Mutations in a minibinder against an Endozoicomonas DUF29 protein

Target, a DUF29 domain-containing protein from unclassified Endozoicomonas, or possibly one domain of it: MKNLYETDYYRWVEQQKEYLTNRQFDQLDIDNLIGEIDDMSSELDTLESRLTTLLLHLLKYEYQIRVLNPVLPEPYNCRDWKGTIDRTRLAINKLIKRRPHLQSEVKSLFDEAYVDGKVLAIKAMNNYVQPHQQLNEHSFPEICPWTFDQIMEEDWLP

Starting binder, 86 residues: MTAKEYLEKFIEKLKEMAEALGIDVGVLFLAMLLLAKGGYDIPPTKILQKKIEKMSPEGQKFLRKKLKEMKDLLEEAKKEREKENN

The predicted pose of the binder on its target:
């Protein structure tokens, strides 16, 4: 026999609210509550991670083109990074299309993603630049120079 | 701690979120779980979404922290309930 969780989700939520309000803890459907809260938290983490990856590669691309390529005999074409950027935009767009409510969190997730993306970009670039070219926290702006709408624009590159 | 005590702390965290959002705790609980299943165009979820969008980045971070704490409290309550039933 199916329970309310599977047959009438709205009524299941109202029932859980009643159990919680009345302290009927032995009736509370802990397993399904954990699942729903975990799903919400997991979606936010995924969006933040994808924003971090996107910003990371945009920072690497911008630095490569502006600072490193001009002093190289053979400029790096950044093909693999452009591919990652395209795939990450697609993944973010698909996630937001499935879960439109995630847009209400973008403001704070974007700021956190930039902080982490900057740290990772510095580490990644420092794996292959020369010692005199080592990056640090001052190699990129303290505050993200781009908006969410800019970085999500198809084919946009800094 | 007992399962009951963890669940009381879960309620406390839910109330903290509701206070930060300026909405009724029952409305928050309903809206939150309806949003989890994609219920975007019904009044409780629209209220919640508007409240979240108006919050500062620090406020939104606070809510996400509370959400993770609430999940952890449910996990602990589940573990304790399994011990009590053995």
């Amino acid at each position: 026999m199916k329970n309310l969780y599977e047959t009438d989700y709205y009524r299941w939520v109202e029932q859980q609210k009643e159990y919680l309000t009345n302290r009927q803890f032995d009736q509370l459907d802990i397993d399904n509550l954990i699942g729903e809260i975990d799903d919400m938290s997991s979606e936010l983490d995924t969006l933040e991670s994808r924003l971090t990856t996107l910003l990371l590669h945009l920072l690497k691309y911008e630095y490569q083109i502006r600072v490193l390529n001009p002093v190289l005999p053979e400029p790096y074409n950044c093909r693999d990074w452009k591919g990652t950027i395209d795939r990450t935009r697609l993944a973010i767009n698909k996630l937001i299309k499935r879960r439109p409510h995630l847009q209400s969190e973008v403001k704070s997730l974007f700021d956190e993603a930039y902080v982490d993306g900057k740290v990772l970009a510095i580490k990644a670039m420092n794996n292959y630049v020369q010692p005199h070219q080592q990056l640090n926290e001052h190699s990129f702006p303290e505050i993200c120079p781009w908006t969410f709408d800019q970085i999500m624009e198809e084919d946009w590159l800094p | 701690m007992t399962a009951k005590e963890y669940l009381e702390k879960f309620i406390e965290k839910l109330k903290e979120m509701a206070e930060a959002l300026g909405i009724d705790v029952g409305v928050l609980f309903l809206a939150m779980l309806l949003l989890a299943k994609g219920g975007y165009d019904i009044p409780p979820t629209k209220i919640l979404q508007k409240k979240i969008e108006k919050m500062s980045p620090e406020g939104q971070k606070f809510l996400r922290k509370k959400l993770k704490e609430m999940k952890d409290l449910l996990e602990e309550a589940k573990k304790e309930r399994e011990k009590e039933n053995n």

The site is mostly helical. It includes an aromatic pair, Y9 and Y10; a hydrophobic stretch through V13, L20, F25, I30, L33, I34, I37 and M40; acidic residues such as D31, E36, D38 and D45; and a flank running from R98 to L109. The binder meets it mainly with helices 1, 2 and 4. All structures and binding effects described here are computed, and none are measured. Each round mutates the parent, meaning the best design so far.

Round 1 is Y40->F/Q60->K. The binder's loop residue Y40 lies against target R99, P100 and H101 and hydrogen-bonds to the R98 backbone, while Q60 in helix 4 hydrogen-bonds to target S104 and S108. What the pair does, basically, is leave predicted binding about as it was. F40 moves to target Y9 and Y10, and K60 touches S108 without the hydrogen bonds. New contacts may offset the lost ones. The parent stays.

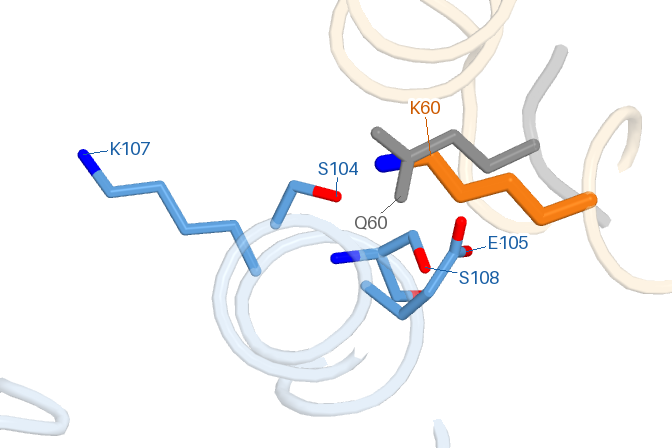
Q60->K near target S104, K107 and S108, with the old side chain gray, the new one orange and target residues blue. In every panel, a dashed line is a polar contact in that particular model; the text counts only contacts that most of the models share.

Round 2 is F29->Y in helix 2, where the binder's ring sits among target V13, Q16, K17, L20 and L33. Bottom line: poorer predicted binding, so F29 stays. Tyrosine keeps Q16, K17 and L20 but loses V13 and L33. Its hydroxyl probably fits badly in this largely nonpolar pocket.

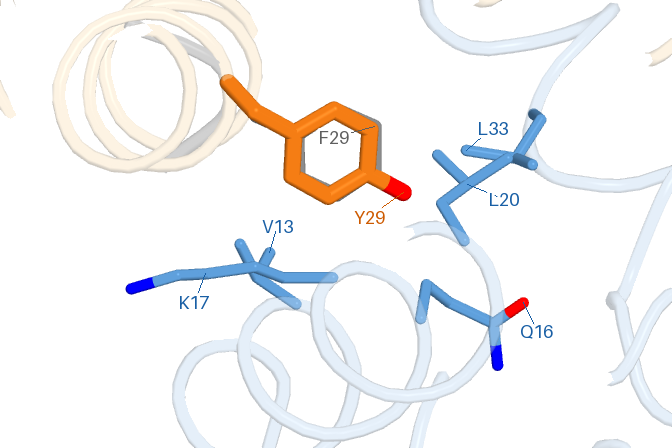
F29->Y among target V13, Q16, K17, L20 and L33.

Round 3 is F29->L/Q60->K, replacing the same ring and the glutamine bonded to target S104 and S108. Modelled binding afterward is weaker, and both are dropped. K60 keeps a bond to the S104 backbone, but L29 reaches only target K17. An underfilled pocket is the likelier cause, since Q60->K was tolerated in round 1, though neither change is tested alone.

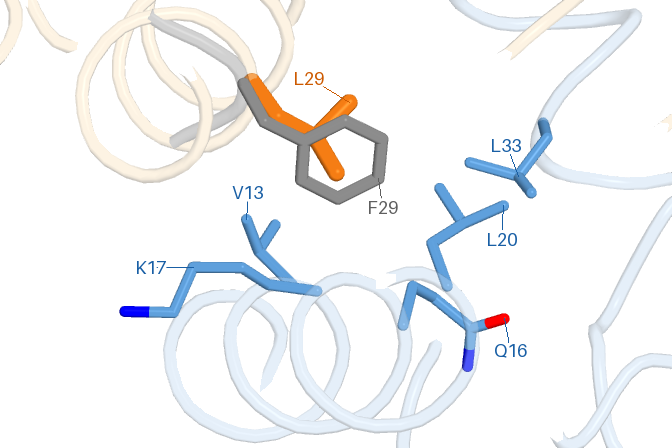
F29->L with target V13, K17, L20 and L33.

Round 4 is A36->Q in helix 2, where the binder's alanine touches target M40. This mutation boosts predicted binding and joins the parent. Q36 keeps M40, and its backbone gains a hydrogen bond to target R99. The binder's L33 also reaches M40, although its K37 loses a bond to Y5. A longer, polar side chain plausibly suits this spot between M40 and nearby charged residues.

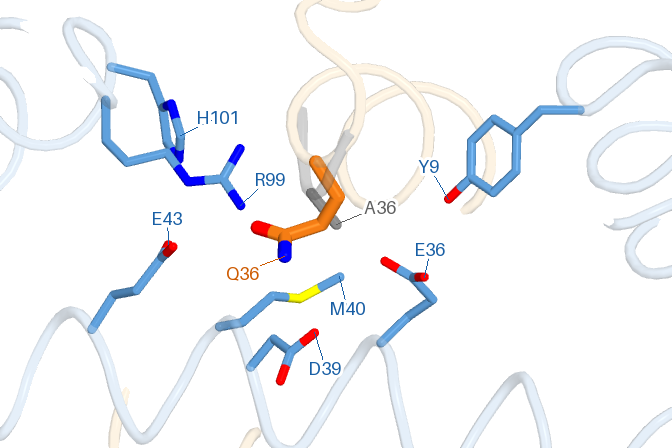
A36->Q near target D39, M40 and R99.

Round 5 is L30->Q, at a helix 2 leucine contacting target V13, E14 and K17. The bottom line is essentially unaffected binding in the model, and the parent is kept. Q30 holds V13 and hydrogen-bonds to E14, suggesting that this partly polar spot has no particular need for leucine.

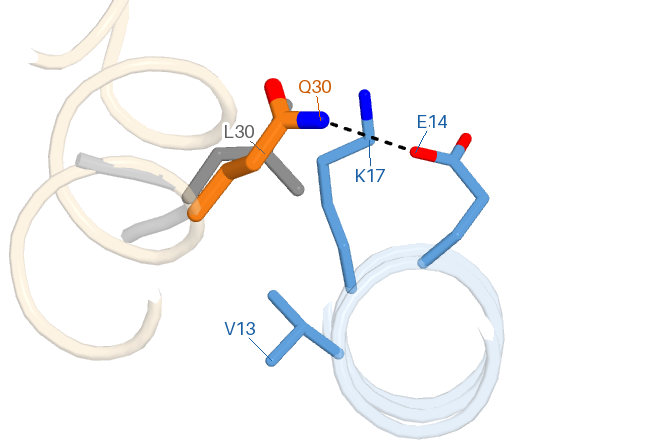
L30->Q beside target V13, E14 and K17.

Round 6 is F29->R, again at the ring lodged between target V13, L20 and L33. Predicted binding is far weaker, and the mutation is discarded. The complex cannot be modelled reliably, so no new contacts can be described. Burying a positive charge next to target K17 is probably costly.

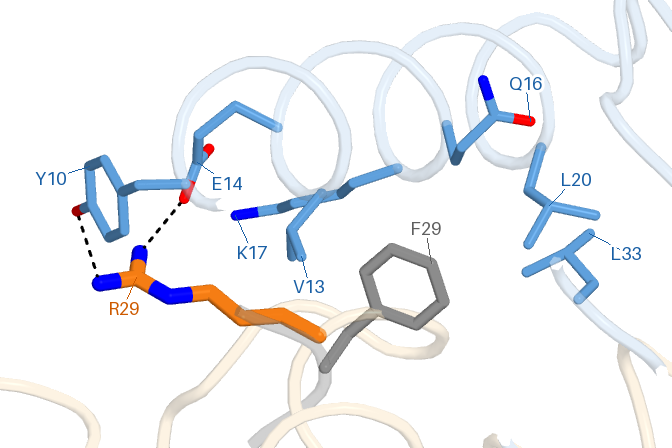
F29->R with target V13, K17, L20 and L33.

Round 7 is F29->M, in the same pocket of target V13, Q16, K17, L20 and L33. What methionine does is reduce predicted binding, so phenylalanine remains. M29 touches only K17 and L20. Taken together, the substitutions here suggest that the pocket needs the shape of a flat, nonpolar ring as well as hydrophobicity.

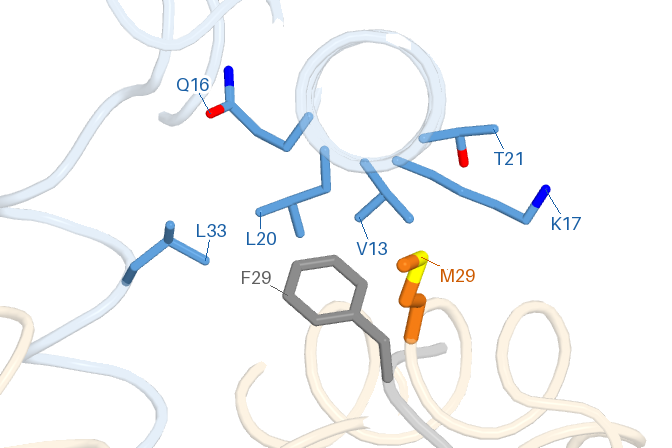
F29->M with target V13, K17, L20 and L33.

Round 8 is L30->A/G39->M. The binder's L30 contacts target V13, E14 and K17, and its loop residue G39 only grazes Y10. Bottom line: improved predicted binding, and both are carried forward. A30 gives up most of its contact, M39 rests on target Y10, and the binder's Q36 picks up D39. Methionine against an aromatic ring is a plausible gain, but the two contributions cannot be separated.

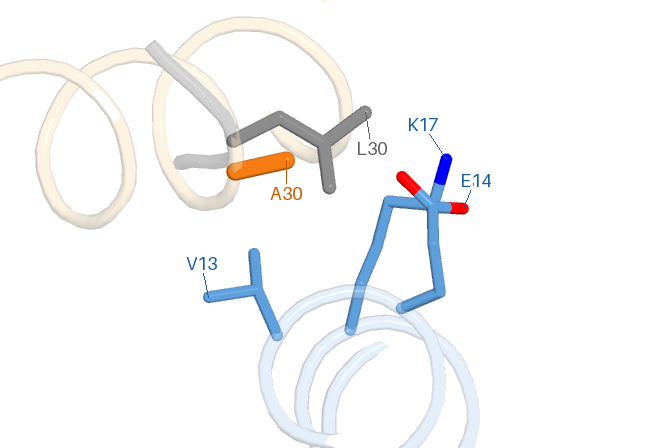
L30->A beside target V13, E14 and K17.

Round 9 is L33->K. This binder leucine in helix 2 nestles against target W12, V13, L33 and E36, with a backbone hydrogen bond to Y9. Computed binding is far weaker, and the parent stands. No trustworthy arrangement of the complex emerges. Even with E36 nearby, the position is probably too buried and nonpolar for lysine.

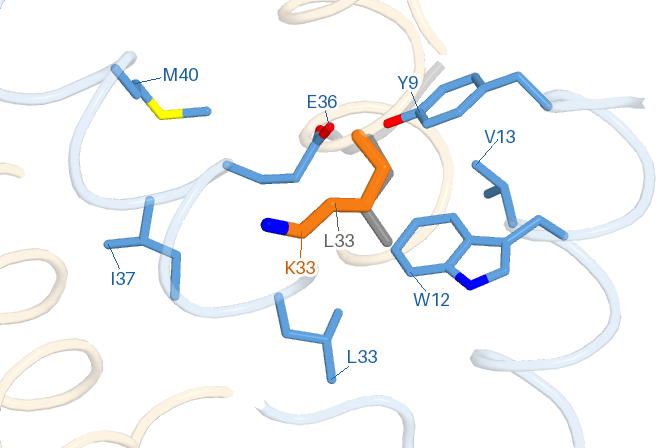
L33->K among target Y9, W12, V13, L33 and E36.

Round 10 is Q60->L/R81->L, both in helix 4. Q60 hydrogen-bonds to target S104 and S108 and touches E105; R81 bonds to the backbones of target F25 and L28 and touches I30. The pair boosts predicted binding and enters the parent. L60 lies against K107 and S108, while L81 makes little contact. The binder's I42 gains target Y10, and its R64 gains a salt bridge to D45. The lost hydrogen bonds may have been worth little in competition with water, and leucine favors helices, but neither mutation can be credited alone.

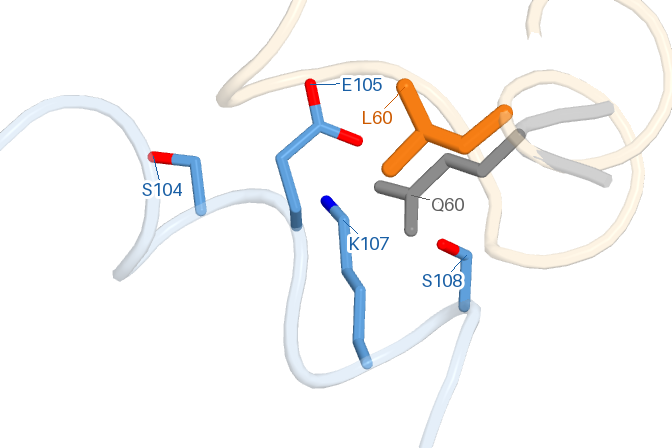
Q60->L near target S104, E105, K107 and S108.

Round 11 is Q49->M/K71->R. The binder's Q49 in helix 3 only brushes target H101, and K71 in helix 4 forms a salt bridge with D38. The bottom line is about the same predicted binding, so neither is kept. M49 reaches H101, and R71 retains the bridge and adds target I37. These extra contacts apparently count for little.

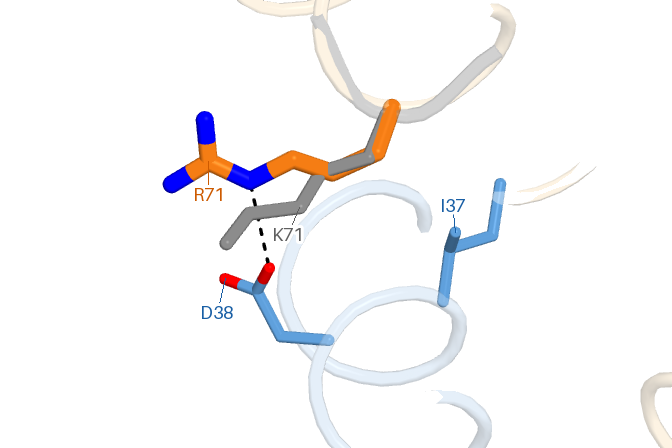
R71 from K71->R beside target I37 and D38.

Round 12 is Y40->H/L74->V. The binder's Y40 sits against target P100 and H101, hydrogen-bonding to the latter, and L74 in helix 4 touches target L33 and I34. Binding is predicted to be weaker, and the parent is unchanged. H40 finds no lasting partner, while V74 trades target L33 for I30. Either smaller side chain could be responsible.

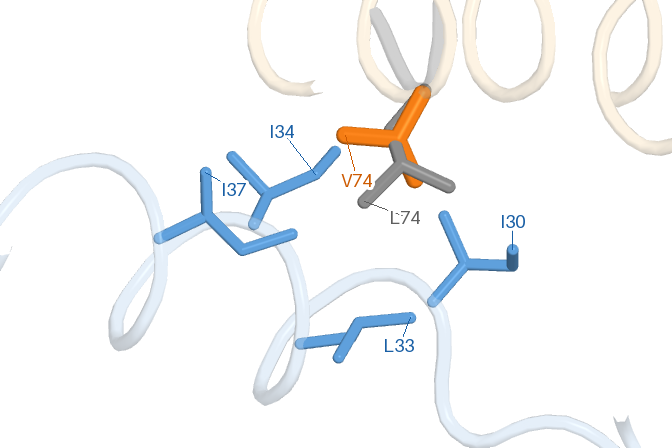
L74->V with target I30, L33, I34 and I37.

Round 13 is K37->E/K71->R. The binder's K37 in helix 2 forms a salt bridge with target E36, hydrogen-bonds to Y5 and touches Y9; K71 pairs with D38. What this does is sharply reduce predicted binding, and both are dropped. R71 keeps its bridge, but E37 loses all those partners and only skims target R99. Since K71->R was tolerated in round 11, the likely cause is the reversed charge facing E36.

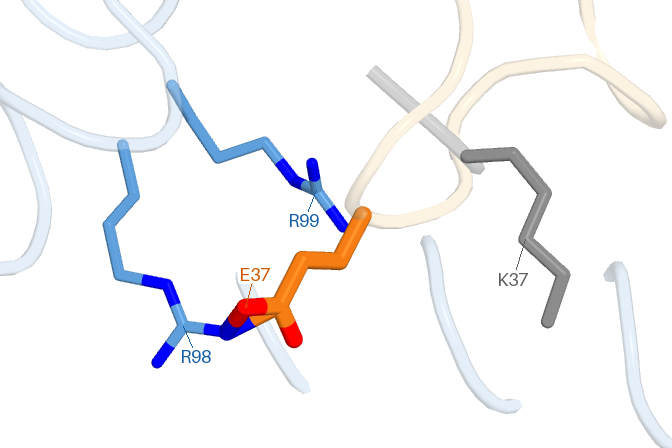
K37->E near target R98 and R99, with the old binder laid onto the new pose.

Round 14 is I52->V/L67->F. The binder's I52 in helix 3 makes only slight contact with target S104, E105 and K107, while L67 in helix 4 rests on I37 and M40. Bottom line: much poorer predicted binding, so the parent stays. V52 remains peripheral, and F67 keeps both partners and adds S41. Elsewhere, bonds to target Y5 and D45 and a contact with H101 disappear. The ring may force the helices to shift, though I52->V could contribute.

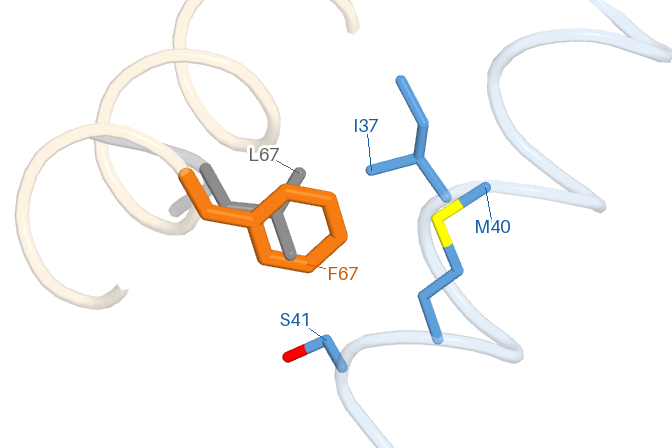
L67->F against target I37, M40 and S41.

Round 15 is I52->L/L74->F, changing that same peripheral isoleucine and the leucine on target L33 and I34. Modelled binding is weaker, and neither is retained. L52 hardly engages the target. F74 adds target I30 and I37, while the binder's L7 loses I30. Crowding is possible, but the contacts do not clearly explain the decline.

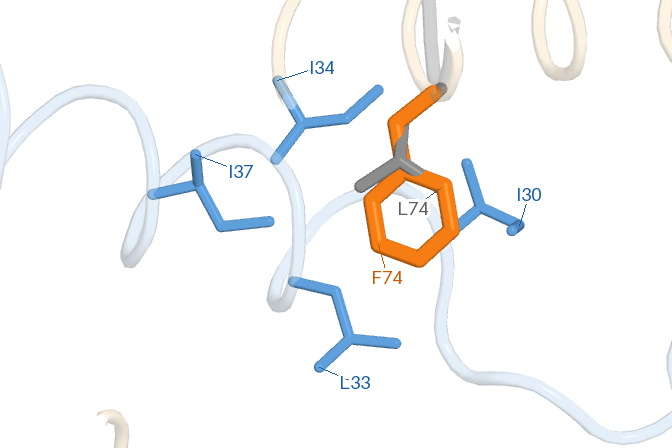
L74->F among target I30, L33, I34 and I37.

Round 16 is K71->Y, at the binder lysine paired with target D38. This leaves predicted binding about where it was, and the parent is kept. Y71 loses the salt bridge but touches I34 and D38. Either the bridge contributes little or the ring's packing makes up for it.

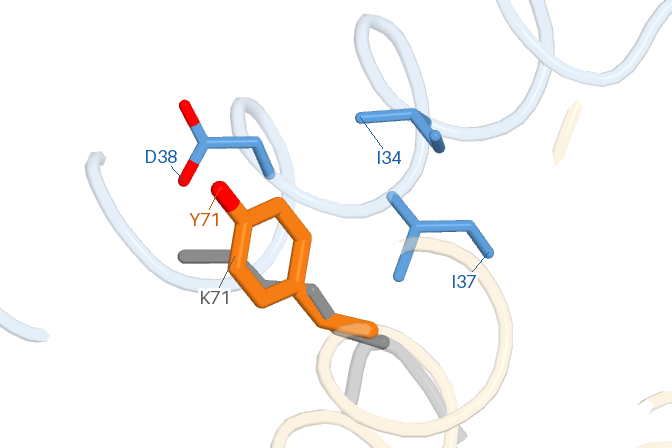
K71->Y near target I34, I37 and D38.

Round 17 is L35->A/P57->F. The binder's L35 in helix 2 touches target H101, and P57 in helix 4 touches K107. The bottom line is far poorer predicted binding, and both are discarded. A35 all but loses H101, F57 moves to S108 and D111, and helix 2 loses contacts with target Y5, Y9 and D39. A cavity at 35 or a disturbed start to helix 4 could each explain this.

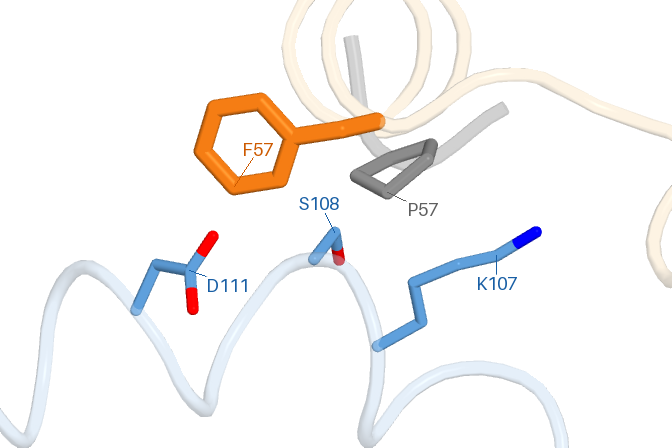
P57->F near target K107, S108 and D111.

Round 18 is L67->K, at the binder leucine resting on target I37 and M40. Predicted binding is far weaker, so leucine stays. K67 leaves both partners and hydrogen-bonds to the D38 backbone, and the binder's M32 and Q36 also lose M40. A charge here seems to break up the hydrophobic cluster around M40, which new salt bridges elsewhere do not repay.

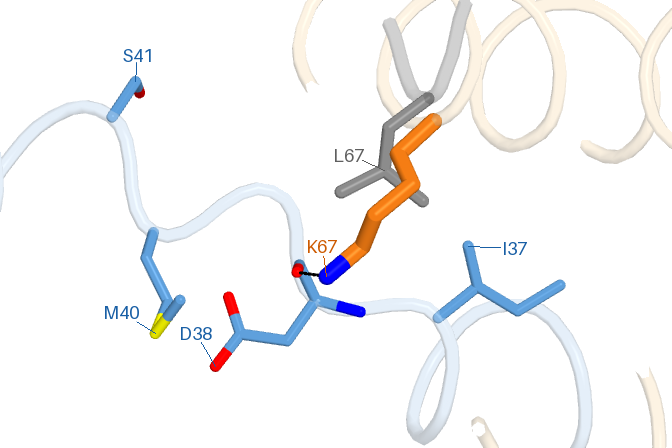
L67->K with target I37, D38, M40 and S41.

The best design is the parent made in round 10, carrying L30->A/A36->Q/G39->M/Q60->L/R81->L. Its predicted binding is far better than the starting binder's, and its interface is modelled with confidence.

Final binder: MTAKEYLEKFIEKLKEMAEALGIDVGVLFAAMLLLQKGMYDIPPTKILQKKIEKMSPEGLKFLRKKLKEMKDLLEEAKKELEKENN

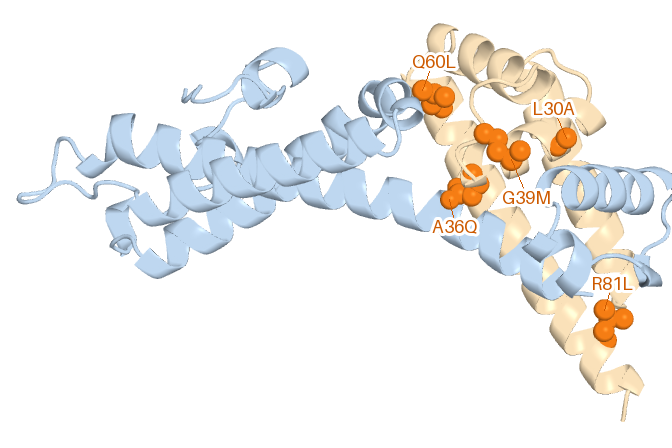
The whole final complex, target pale blue and binder pale orange, with side chains that differ from the start as orange spheres.

For this target, the predictions favor a nonpolar center built from the binder's F29, L33 and L67. Position 29 wants phenylalanine against target L20 and L33. Position 33 wants a hydrophobic side chain against W12 and V13, and 67 one of about leucine's size against I37 and M40. Positive charge is heavily penalized at all three. Helix 1 covers target L20 and F25 with L7, F10 and I11, which remain untested.

Around that center, the predictions favor the binder's Q36 beside target M40 and its K37 facing E36, where an acid is best avoided. The binder's A30 with M39, and L60 with L81, are favored as pairs. Its L35, Y40, P57 and L74 are worth keeping, though the evidence comes only from paired mutations. Binder positions 30 and 71 tolerate varied side chains. Extra contacts or hydrogen bonds are a poor guide on their own, and the predictions favor changes at the edges that leave the hydrophobic center intact.